# Notebook: designing a nanobody against an IS200-like transposase domain

The target is a transposase IS200-like domain-containing protein from Gammaproteobacteria; enzymes of this family move DNA segments by cutting and rejoining single strands. The site considered here poses a mixed chemical problem. Greasy, exposed residues (L66, P67, F68) sit close to polar strand residues (S13, T49, H51, Q65) and to acidic ones (D69, D117, D118). A binder has to cover the first group without stranding the others.

The binder is a nanobody, whose three loops (CDR1, CDR2, CDR3) do most of the touching. Both chains are numbered sequentially. Every structure and outcome below is computed, not measured: each is a model's prediction, judged by how it scores the interface. "The parent" is the best-scoring design so far, and each new design is an edit of it.

Target sequence: MVRYRRDYSPGASYFFTLILLDRQSNYLTKYINHLSNAFRTVRAKANFTTHAIVVLPDHIHCIWQLPFDDSEYSKRIRLIKTYFTQSLLKLNIPLKKNNRGNVNLWQNRFWEHRIRDDGDLQTHVDYIHYNPVKHGYVKSPIEWPYSTIHRFIKNGVIDDTWGASN

Starting nanobody: QVQLVESGGGLVQAGDSLRLSCAASGRTSRITIQGWFRQAPGKERERVASIFIVNLSTDYADSVKGRFTISRDNAKRTLYLQMNTLKPEDTAVYYCAAKFSSKPTYWGQGTQVTVSS

A model of the two together, with the target as the first chain:
């Protein structure tokens, strides 16, 4: 039997995918400000930076850089999930509970991939920024508001036609 | 390939201030985090301070909080460490470090800081 094992490389950059249990929901974008607050709260306790991120209604793709000698991305992700879920409960949004009485908002597992080189980084940044087009939410990546693509355009890394159909 | 060159070390008295600089050259656009490390005789190299390039957020070792300040001039690609209220226990070789996820940490050659009582 093959079991999944987490990659733990101190000070590394990682690509993550976090997914809601209900794939038809829109909670992440509807409550984007509460999600942003959850990220901010965790960064204040356990620092990291986000190189790229896209927030879709039911899932998140992001690339993080961890501090030197720090590999604790699982704790950060768990706290983000917890703080966001608590925010929704405070809004009286009815959320299902699992067999242990815990709120059942998120898929238990998240996906991680250690960024291995510059090409791997670029591939995942492109995937992140193009993802709303891939899912059919918009026709051009710049039309999606919950994305770091706007920062990349502002900083001159890419132009505003990146990923647009011809 | 990144090259790091430290400067600003020297001999000072306890209570003095000193400013270290680290100039980065080469393919620096992919650096995601920089830091200062130090190694005293007979001790392991330890992280003193670090700074994320994207948002300039900082982390400090407890032993230097409130006395040392890390900063970076992104236009000049120069990392600084302002060291105030220096103590004899701050005596060490100070190393500039830079990292990208998939590559080994790039190190400078180090600059000696000696604090006499």
């Amino acid at each position: 039997m093959v079991r999944y094992r987490r990659d733990y490389s101190p000070g590394a950059s990682y690509f993550f995918t976090l997914i809601l249990l209900d794939r038809q929901s829109n909670y992440l974008t509807k409550y984007i400000n509460h999600l942003s607050n959850a990220f901010r709260t965790v960064r204040a306790k356990a620092n990291f930076t986000t190189h790229a991120i896209v927030v879709l209604p039911d899932h998140i793709h992001c690339i993080w850089q961890l501090p030197f000698d720090d590999s604790e991305y699982s704790k950060r992700i768990r706290l983000i999930k917890t703080y966001f879920t608590q925010s929704l409960l405070k809004l009286n949004i009815p959320l299902k509970k699992n067999n242990r009485g815990n709120v059942n908002l998120w898929q238990n597992r998240f996906w991680e991939h250690r960024i291995r080189d510059d090409g791997d980084l670029q591939t995942h940044v492109d995937y992140i920024h193009y993802n709303p087009v891939k899912h059919g939410y918009v026709k051009s990546p710049i039309e999606w508001p919950y994305s770091t693509i706007h920062r990349f355009i502002k900083n001159g890394v890419i132009d505003d036609t990146w990923g647009a159909s011809n | 390939q990144v090259q790091l060159v430290e400067s600003g070390g020297g001999l000072v008295q306890a209570g003095d201030s000193l400013r270290l600089s680290c100039a980065a050259s080469g393919r620096t656009s992919r650096i995601t985090i920089q830091g200062w490390f130090r190694q005293a005789p007979g001790k392991e190299r330890e992280r003193v301070a670090s700074i994320f390039i994207v948002n300039l957020s900082t982390d400090y070792a407890d032993s230097v909080k409130g006395r040392f300040t890390i900063s970076r001039d992104n236009a000049k690609r120069t990392l600084y460490l302002q060291m105030n209220t220096l103590k004899p226990e701050d005596t060490a070789v100070y190393y500039c470090a830079a990292k990208f996820s998939s590559k080994p940490t790039y190190w400078g050659q180090g600059t000696q800081v000696t604090v006499s009582s």

## S101A/K103G

Both edits fall in CDR3 of the starting design: serine to alanine at 101, lysine to glycine at 103. The edited design scores above the start and becomes the parent. The start has no dependable predicted pose, so the old contacts are unknown. In the new model, A101 pairs backbone to backbone with the target's S13, while G103 has no steady contact. The contacts don't say which edit matters.

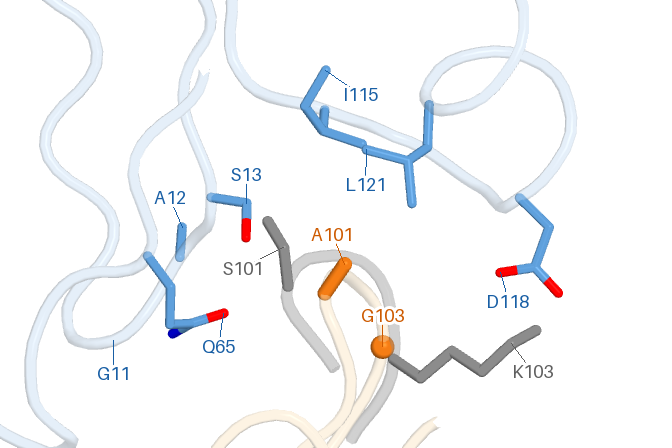
S101A and K103G (old side chains gray, new ones orange) near target residues G11, A12, S13, Q65, I115, D118 and L121 (blue). Each close-up shows one of several predicted models, with close polar atoms joined by dashes; some don't hold up in repeat predictions, and the text doesn't count them.

## S50M/S57Q/D59T/S102H

Three edits alter CDR2 and one, S102H, alters CDR3. This design is a poorer predicted binder, and the parent stays. In the parent, S50 rests against the target's F68, S57 and D59 hydrogen-bond to N47, and S102 lies against R116. The edited version has no settled pose, so its contacts can't be read. Three of the new side chains are much bulkier than serine, which may crowd the site, but the edits are not separated.

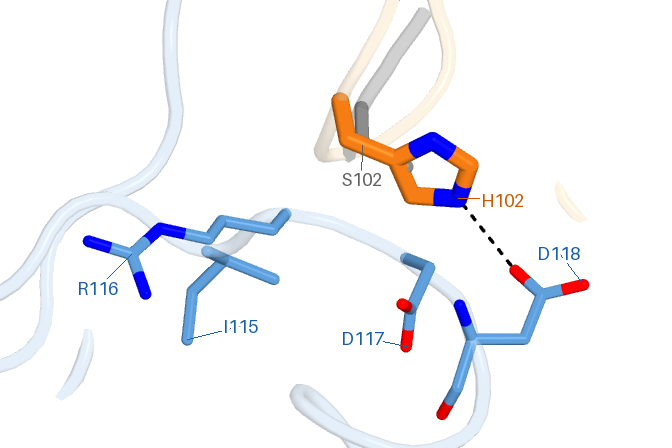
S102H near target residues I115, R116, D117 and D118.

## T32S/V54T

One edit trims threonine to serine in CDR1; the other swaps valine for threonine in CDR2. The calculation favors the pair, and both are carried forward. S32 keeps the hydrogen bond and packing that T32 had with the target's Q65. At 54, valine only grazes R151, whereas threonine hydrogen-bonds to T49. A hydroxyl can make such a bond and valine's side chain cannot, a likely but unisolated reason for the gain.

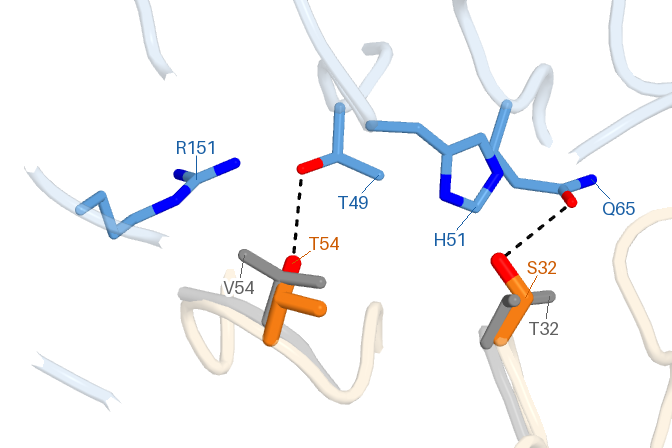
T32S and V54T near target residues T49, H51, Q65 and R151.

## R30E/S50L/N55D/F100Y

This design changes CDR1 (R30E), CDR2 (S50L, N55D) and CDR3 (F100Y). It scores far below the parent and is dropped. In the parent, R30 forms a salt bridge with the target's D118, S50 packs against F68, N55 lightly meets R43 and T49, and F100 brushes Q65. The new model shows no reliable pose. Glutamate at 30 would set negative charge against negative D118, a probable contributor, though the other edits may share the blame.

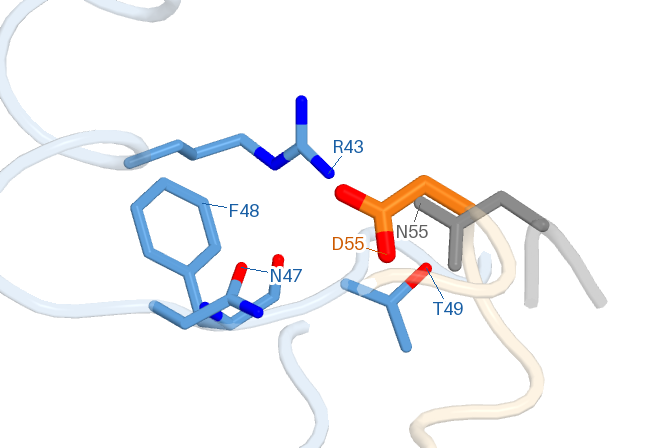
N55D, laid onto the earlier design's pose, near target residues R43, N47, F48 and T49.

## F52T

A single CDR2 edit replaces phenylalanine with threonine. The result is strongly disfavored by the calculation; F52 stays. In the parent, that ring packs across the target's N47, F48, T49, Q65, L66 and P67. With threonine, no confident arrangement remains. Because nothing else changes, the drop belongs to this edit, and the loss of a large, greasy aromatic surface is the likely reason.

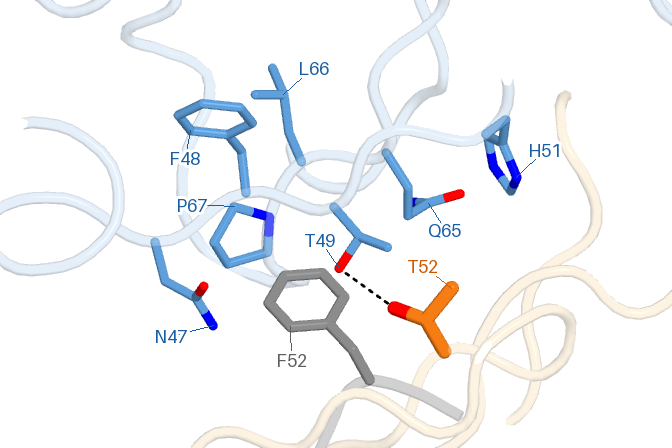
F52T near target residues N47, F48, T49, H51, Q65, L66 and P67.

## S32G/I33L/K99Q/A101F

Two edits lie in CDR1 and two in CDR3. The design scores level with the parent, which is kept. G32 loses the hydrogen bond to the target's Q65, leaving slight contact. L33 still covers P67 and F68, and Q99 still packs on G11 and F68. F101 keeps a backbone hydrogen bond to S13 and adds packing on H51 and L121. Gains and losses may offset one another, so none of the four can be called neutral by itself.

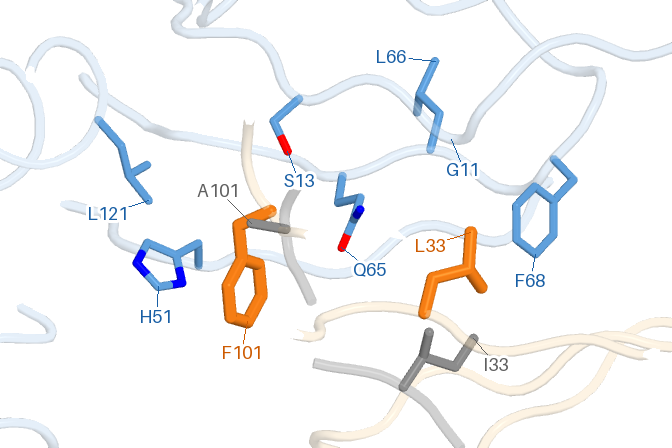
A101F and I33L near target residues G11, S13, H51, Q65, L66, F68 and L121.

## R27L

Here CDR1 trades a charged arginine for a greasy leucine. The design is a better predicted binder than its parent, and L27 is carried forward. Neither residue has a steady contact with the target. Elsewhere, the binder's R47 gains packing on F68 and D69 and a hydrogen bond to the backbone of F68, while T54 loses its bond to T49. The gain belongs to this edit, but the contacts don't explain how it arises.

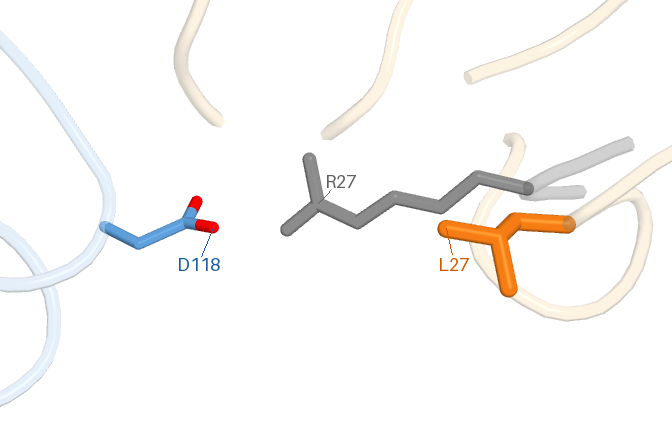
R27L near target residue D118.

## R30N/S50I/S57T/T105A

This set removes the charge at 30, enlarges 50 and 57 in CDR2, and shortens 105 in CDR3. It falls far below the parent, which stays. R30 had its salt bridge with the target's D118, S50 its packing on F68, S57 its hydrogen bond to N47, and T105 a light touch on P10 and F68. No trustworthy pose replaces them. Neutral asparagine cannot form a salt bridge, a plausible part of the loss.

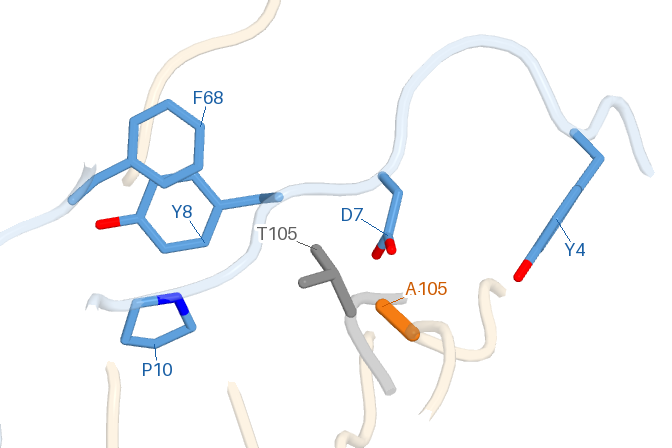
T105A near target residues Y4, D7, Y8, P10 and F68.

## S57Y/A101G/G103R/T105E

One CDR2 edit joins three in CDR3. The calculation disfavors this design by a wide margin, and none of its edits is kept. The parent's S57 hydrogen-bonds to the target's N47, A101 makes a backbone hydrogen bond to S13 and packs on H51, and G103 and T105 touch only lightly, near R116 and near P10 and F68. The new pose is unresolved. Arginine at 103 would bring positive charge towards R116, one possible problem among several.

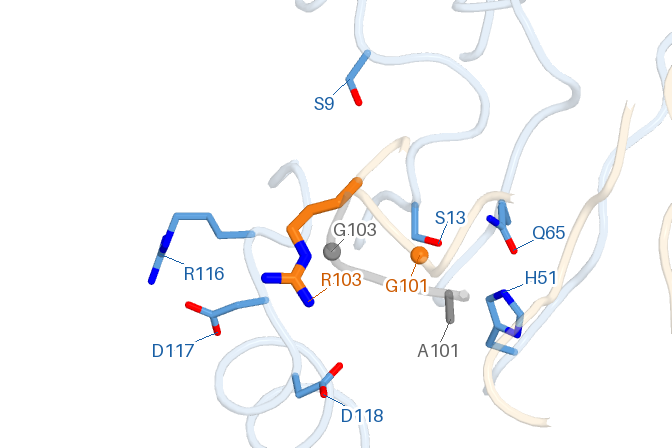
A101G and G103R, laid onto the earlier design's pose, near target residues S9, S13, H51, Q65, R116, D117 and D118.

## F52Y/F100W/S102T/G103Y

Here F52 gains a hydroxyl as tyrosine, and three CDR3 residues grow larger. The design scores far below the parent and goes no further. Before the edits, F52 packs along the stretch from N47 to T49 and from Q65 to P67 on the target; F100 bonds to Q65 through its backbone; S102 hydrogen-bonds to D118 and packs on D117 and L121. Afterwards, no firm pose emerges. Added bulk in CDR3 is a possible cause, but the contacts cannot single out an edit.

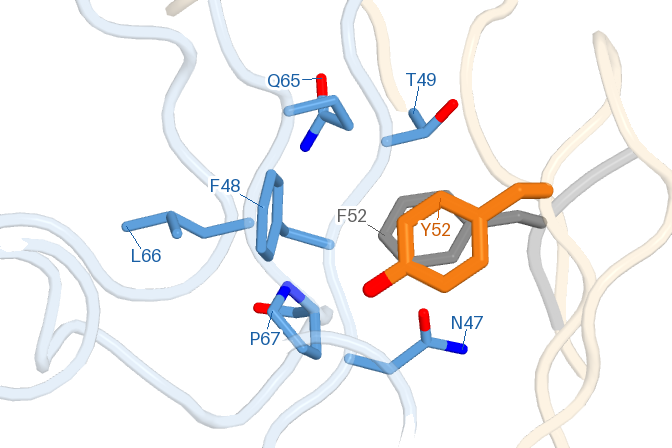
F52Y near target residues N47, F48, T49, Q65, L66 and P67.

## S32V/S50R/K99N/T105N

The edits span all three loops. This is a much poorer predicted binder, so the parent remains. S32 was hydrogen-bonded to the target's Q65, S50 and K99 packed on F68, and K99 also met G11. The edited model settles on no pose. Valine at 32 cannot hydrogen-bond through its side chain, yet S32G also gave up that bond in a design that scored level, so this loss alone is a weak explanation.

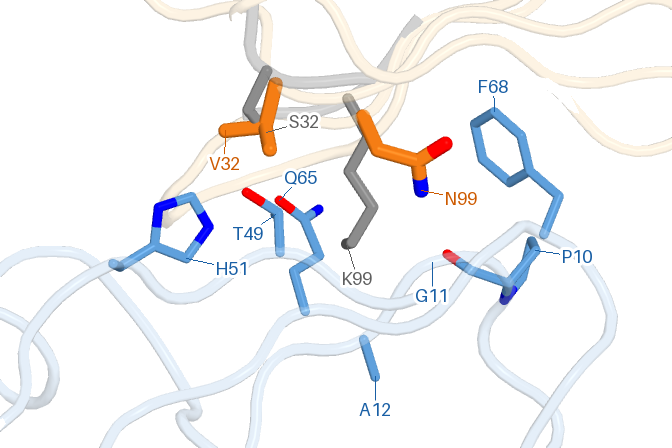
K99N and S32V, laid onto the earlier design's pose, near target residues P10, G11, A12, T49, H51, Q65 and F68.

## K99V/F100Y

Two neighbors in CDR3 change: lysine to valine, phenylalanine to tyrosine. The pair scores far below the parent and is set aside. K99 packs on the target's G11 and F68, and F100 offers Q65 a backbone hydrogen bond; neither can be traced in the uncertain new model. Valine is shorter than lysine and has no polar end, which may weaken the fit, though F100Y could matter too.

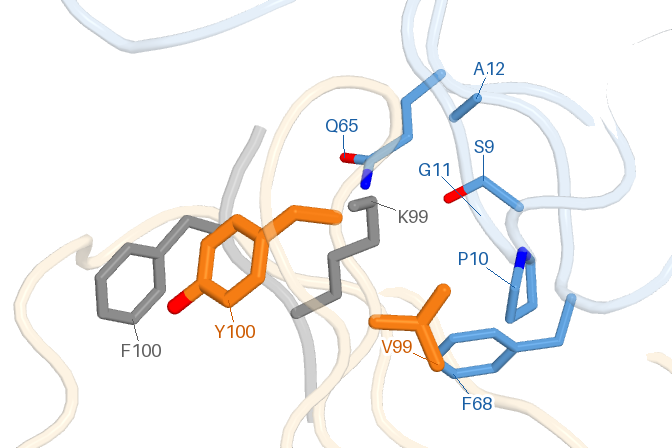
K99V and F100Y, laid onto the earlier design's pose, near target residues S9, P10, G11, A12, Q65 and F68.

## S32D/I33Y

Adjacent CDR1 residues become aspartate and tyrosine. The calculation strongly disfavors the change, leaving the parent in place. There, S32 hydrogen-bonds to the target's Q65, and I33 packs on P67 and F68. With the edits, the pose is no longer dependable. Tyrosine brings a larger, more polar side chain to a greasy contact, which may hurt, but the new charge at 32 arrives with it.

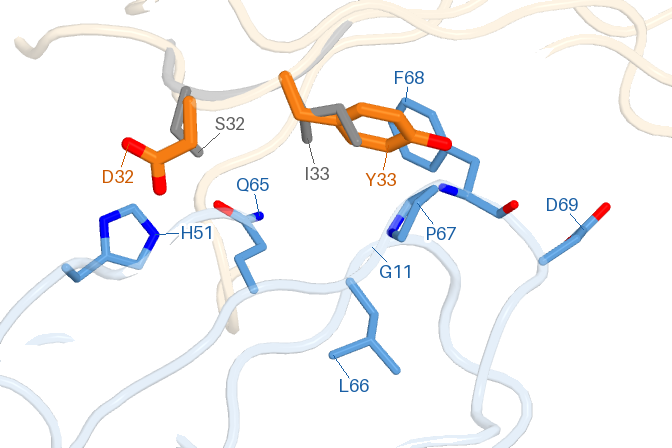
I33Y and S32D, laid onto the earlier design's pose, near target residues G11, H51, Q65, L66, P67, F68 and D69.

## G35E/A101G

CDR1 gains a glutamate, and alanine 101 in CDR3 loses its methyl group. The design lands far below the parent, which is retained. G35 only skims the target's F68; A101 packs on H51 and bonds to S13 through its backbone. No stable pose follows. A charged side chain beside greasy F68 is a reasonable suspect, but A101G is not tested alone.

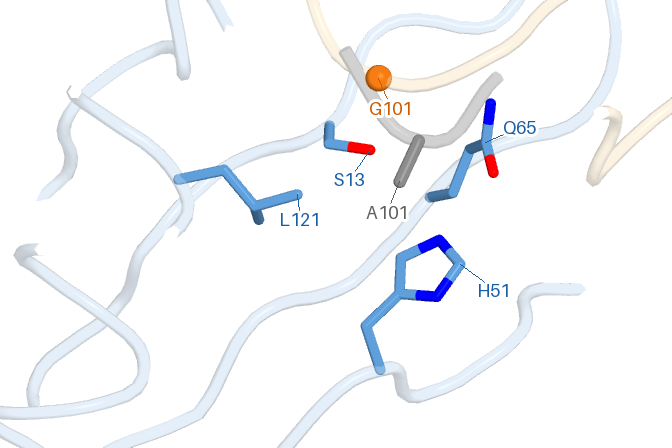
A101G, laid onto the earlier design's pose, near target residues S13, H51, Q65 and L121.

## Q34M/K99L

Both edits replace polar side chains with greasy ones, in CDR1 and CDR3. The outcome is a far poorer predicted binder, and the parent holds. Q34 makes only slight contact with the target's F68, whereas K99 packs on both G11 and F68. The model finds no convincing pose for the edited design. Leucine lacks lysine's polar end, a possible reason, with Q34M as a second suspect.

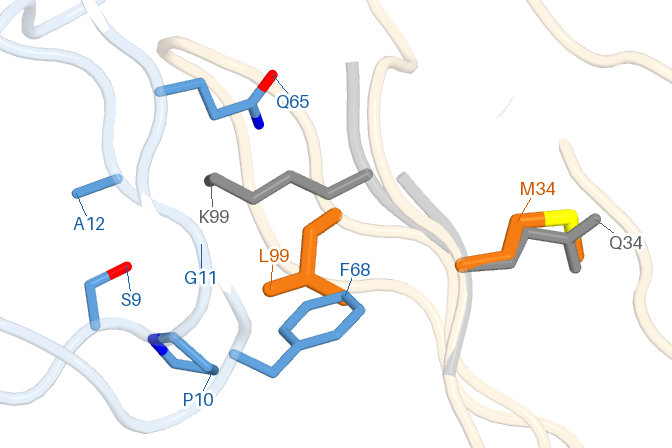
K99L and Q34M, laid onto the earlier design's pose, near target residues S9, P10, G11, A12, Q65 and F68.

## I33L/S57G/S102V/T105L

This design edits all three loops. It scores above the parent, and all four edits are carried forward. L33 keeps the packing on the target's P67 and F68. G57 bonds to N47 through its backbone, where S57 used its side chain. V102 gives up a hydrogen bond to D118 but packs on I115, D117 and D118, and L105 packs on F68, which T105 barely reached. Elsewhere, R47 gains a salt bridge with D69. More greasy surface in CDR3 may help, but no edit is isolated.

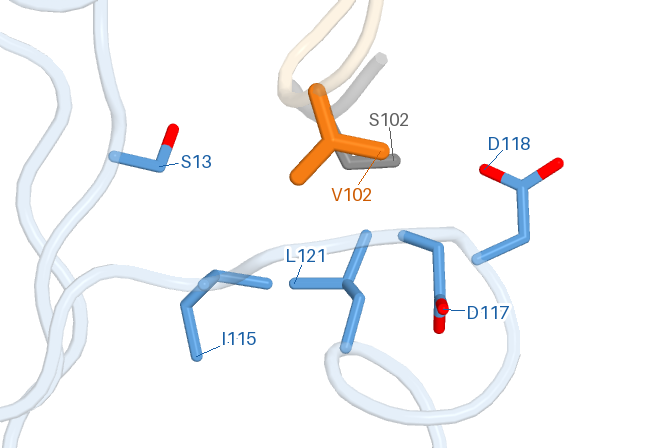
S102V near target residues S13, I115, D117, D118 and L121.

## L33V

A single CDR1 edit shortens leucine to valine. The design scores far below the parent, so L33 stays. Valine still packs on the target's F68 but no longer on P67. Since this is the only change, the drop is its own; the smaller side chain probably covers too little of the greasy patch.

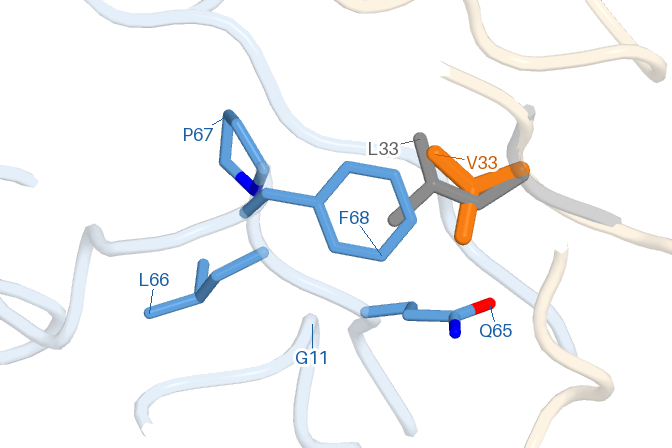
L33V near target residues G11, Q65, L66, P67 and F68.

## The best design and what this target wants

The best-scoring design is the one made by I33L/S57G/S102V/T105L, which also carries S101A, K103G, T32S, V54T and R27L. It ranks far above the start and has a confident predicted interface.

Final nanobody: QVQLVESGGGLVQAGDSLRLSCAASGLTSRISLQGWFRQAPGKERERVASIFITNLGTDYADSVKGRFTISRDNAKRTLYLQMNTLKPEDTAVYYCAAKFAVGPLYWGQGTQVTVSS

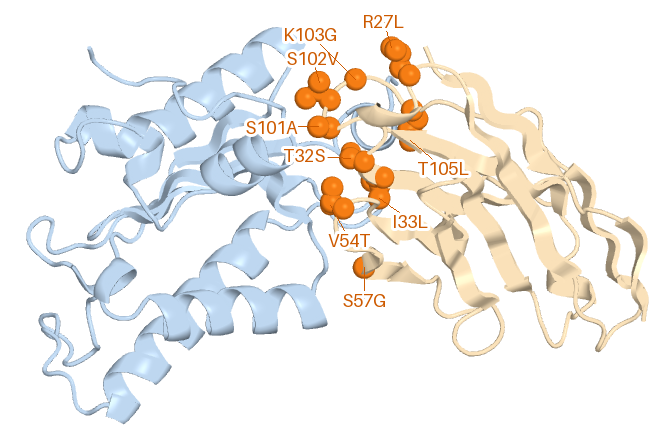
The whole final complex, with the target pale blue, the binder pale orange, and the side chains that differ from the start shown as orange spheres.

The predictions favor a binder that covers the target's greasy patch and answers the polar and charged residues around it. The firmest lessons come from single edits. Position 52 needs a large aromatic: phenylalanine spans N47 to T49 and Q65 to P67, and threonine fails there. Position 33 needs leucine or isoleucine to cover P67 and F68; valine is too little. Leucine beats arginine at 27, for reasons the contacts leave open.

Other lessons are tentative, because the edits came together. Arginine at 30 suits acidic D118, and both replacements, glutamate and asparagine, sit in designs that score far lower. Position 99 seems to want a long side chain with a polar end: lysine stays, glutamine appears in a design that scores level, and asparagine, valine and leucine appear only in poor ones. Serine at 50 looks best left small beside F68. At 54, threonine can bond to T49, and at 102 and 105, valine and leucine add greasy contact. R47 and E44, in the framework, form salt bridges with D69 and R3, though neither was varied.

What to avoid, on these predictions, is shrinking the greasy side chains at 52 and 33. Placing negative charge opposite D118, or bulk at position 50, also looks risky.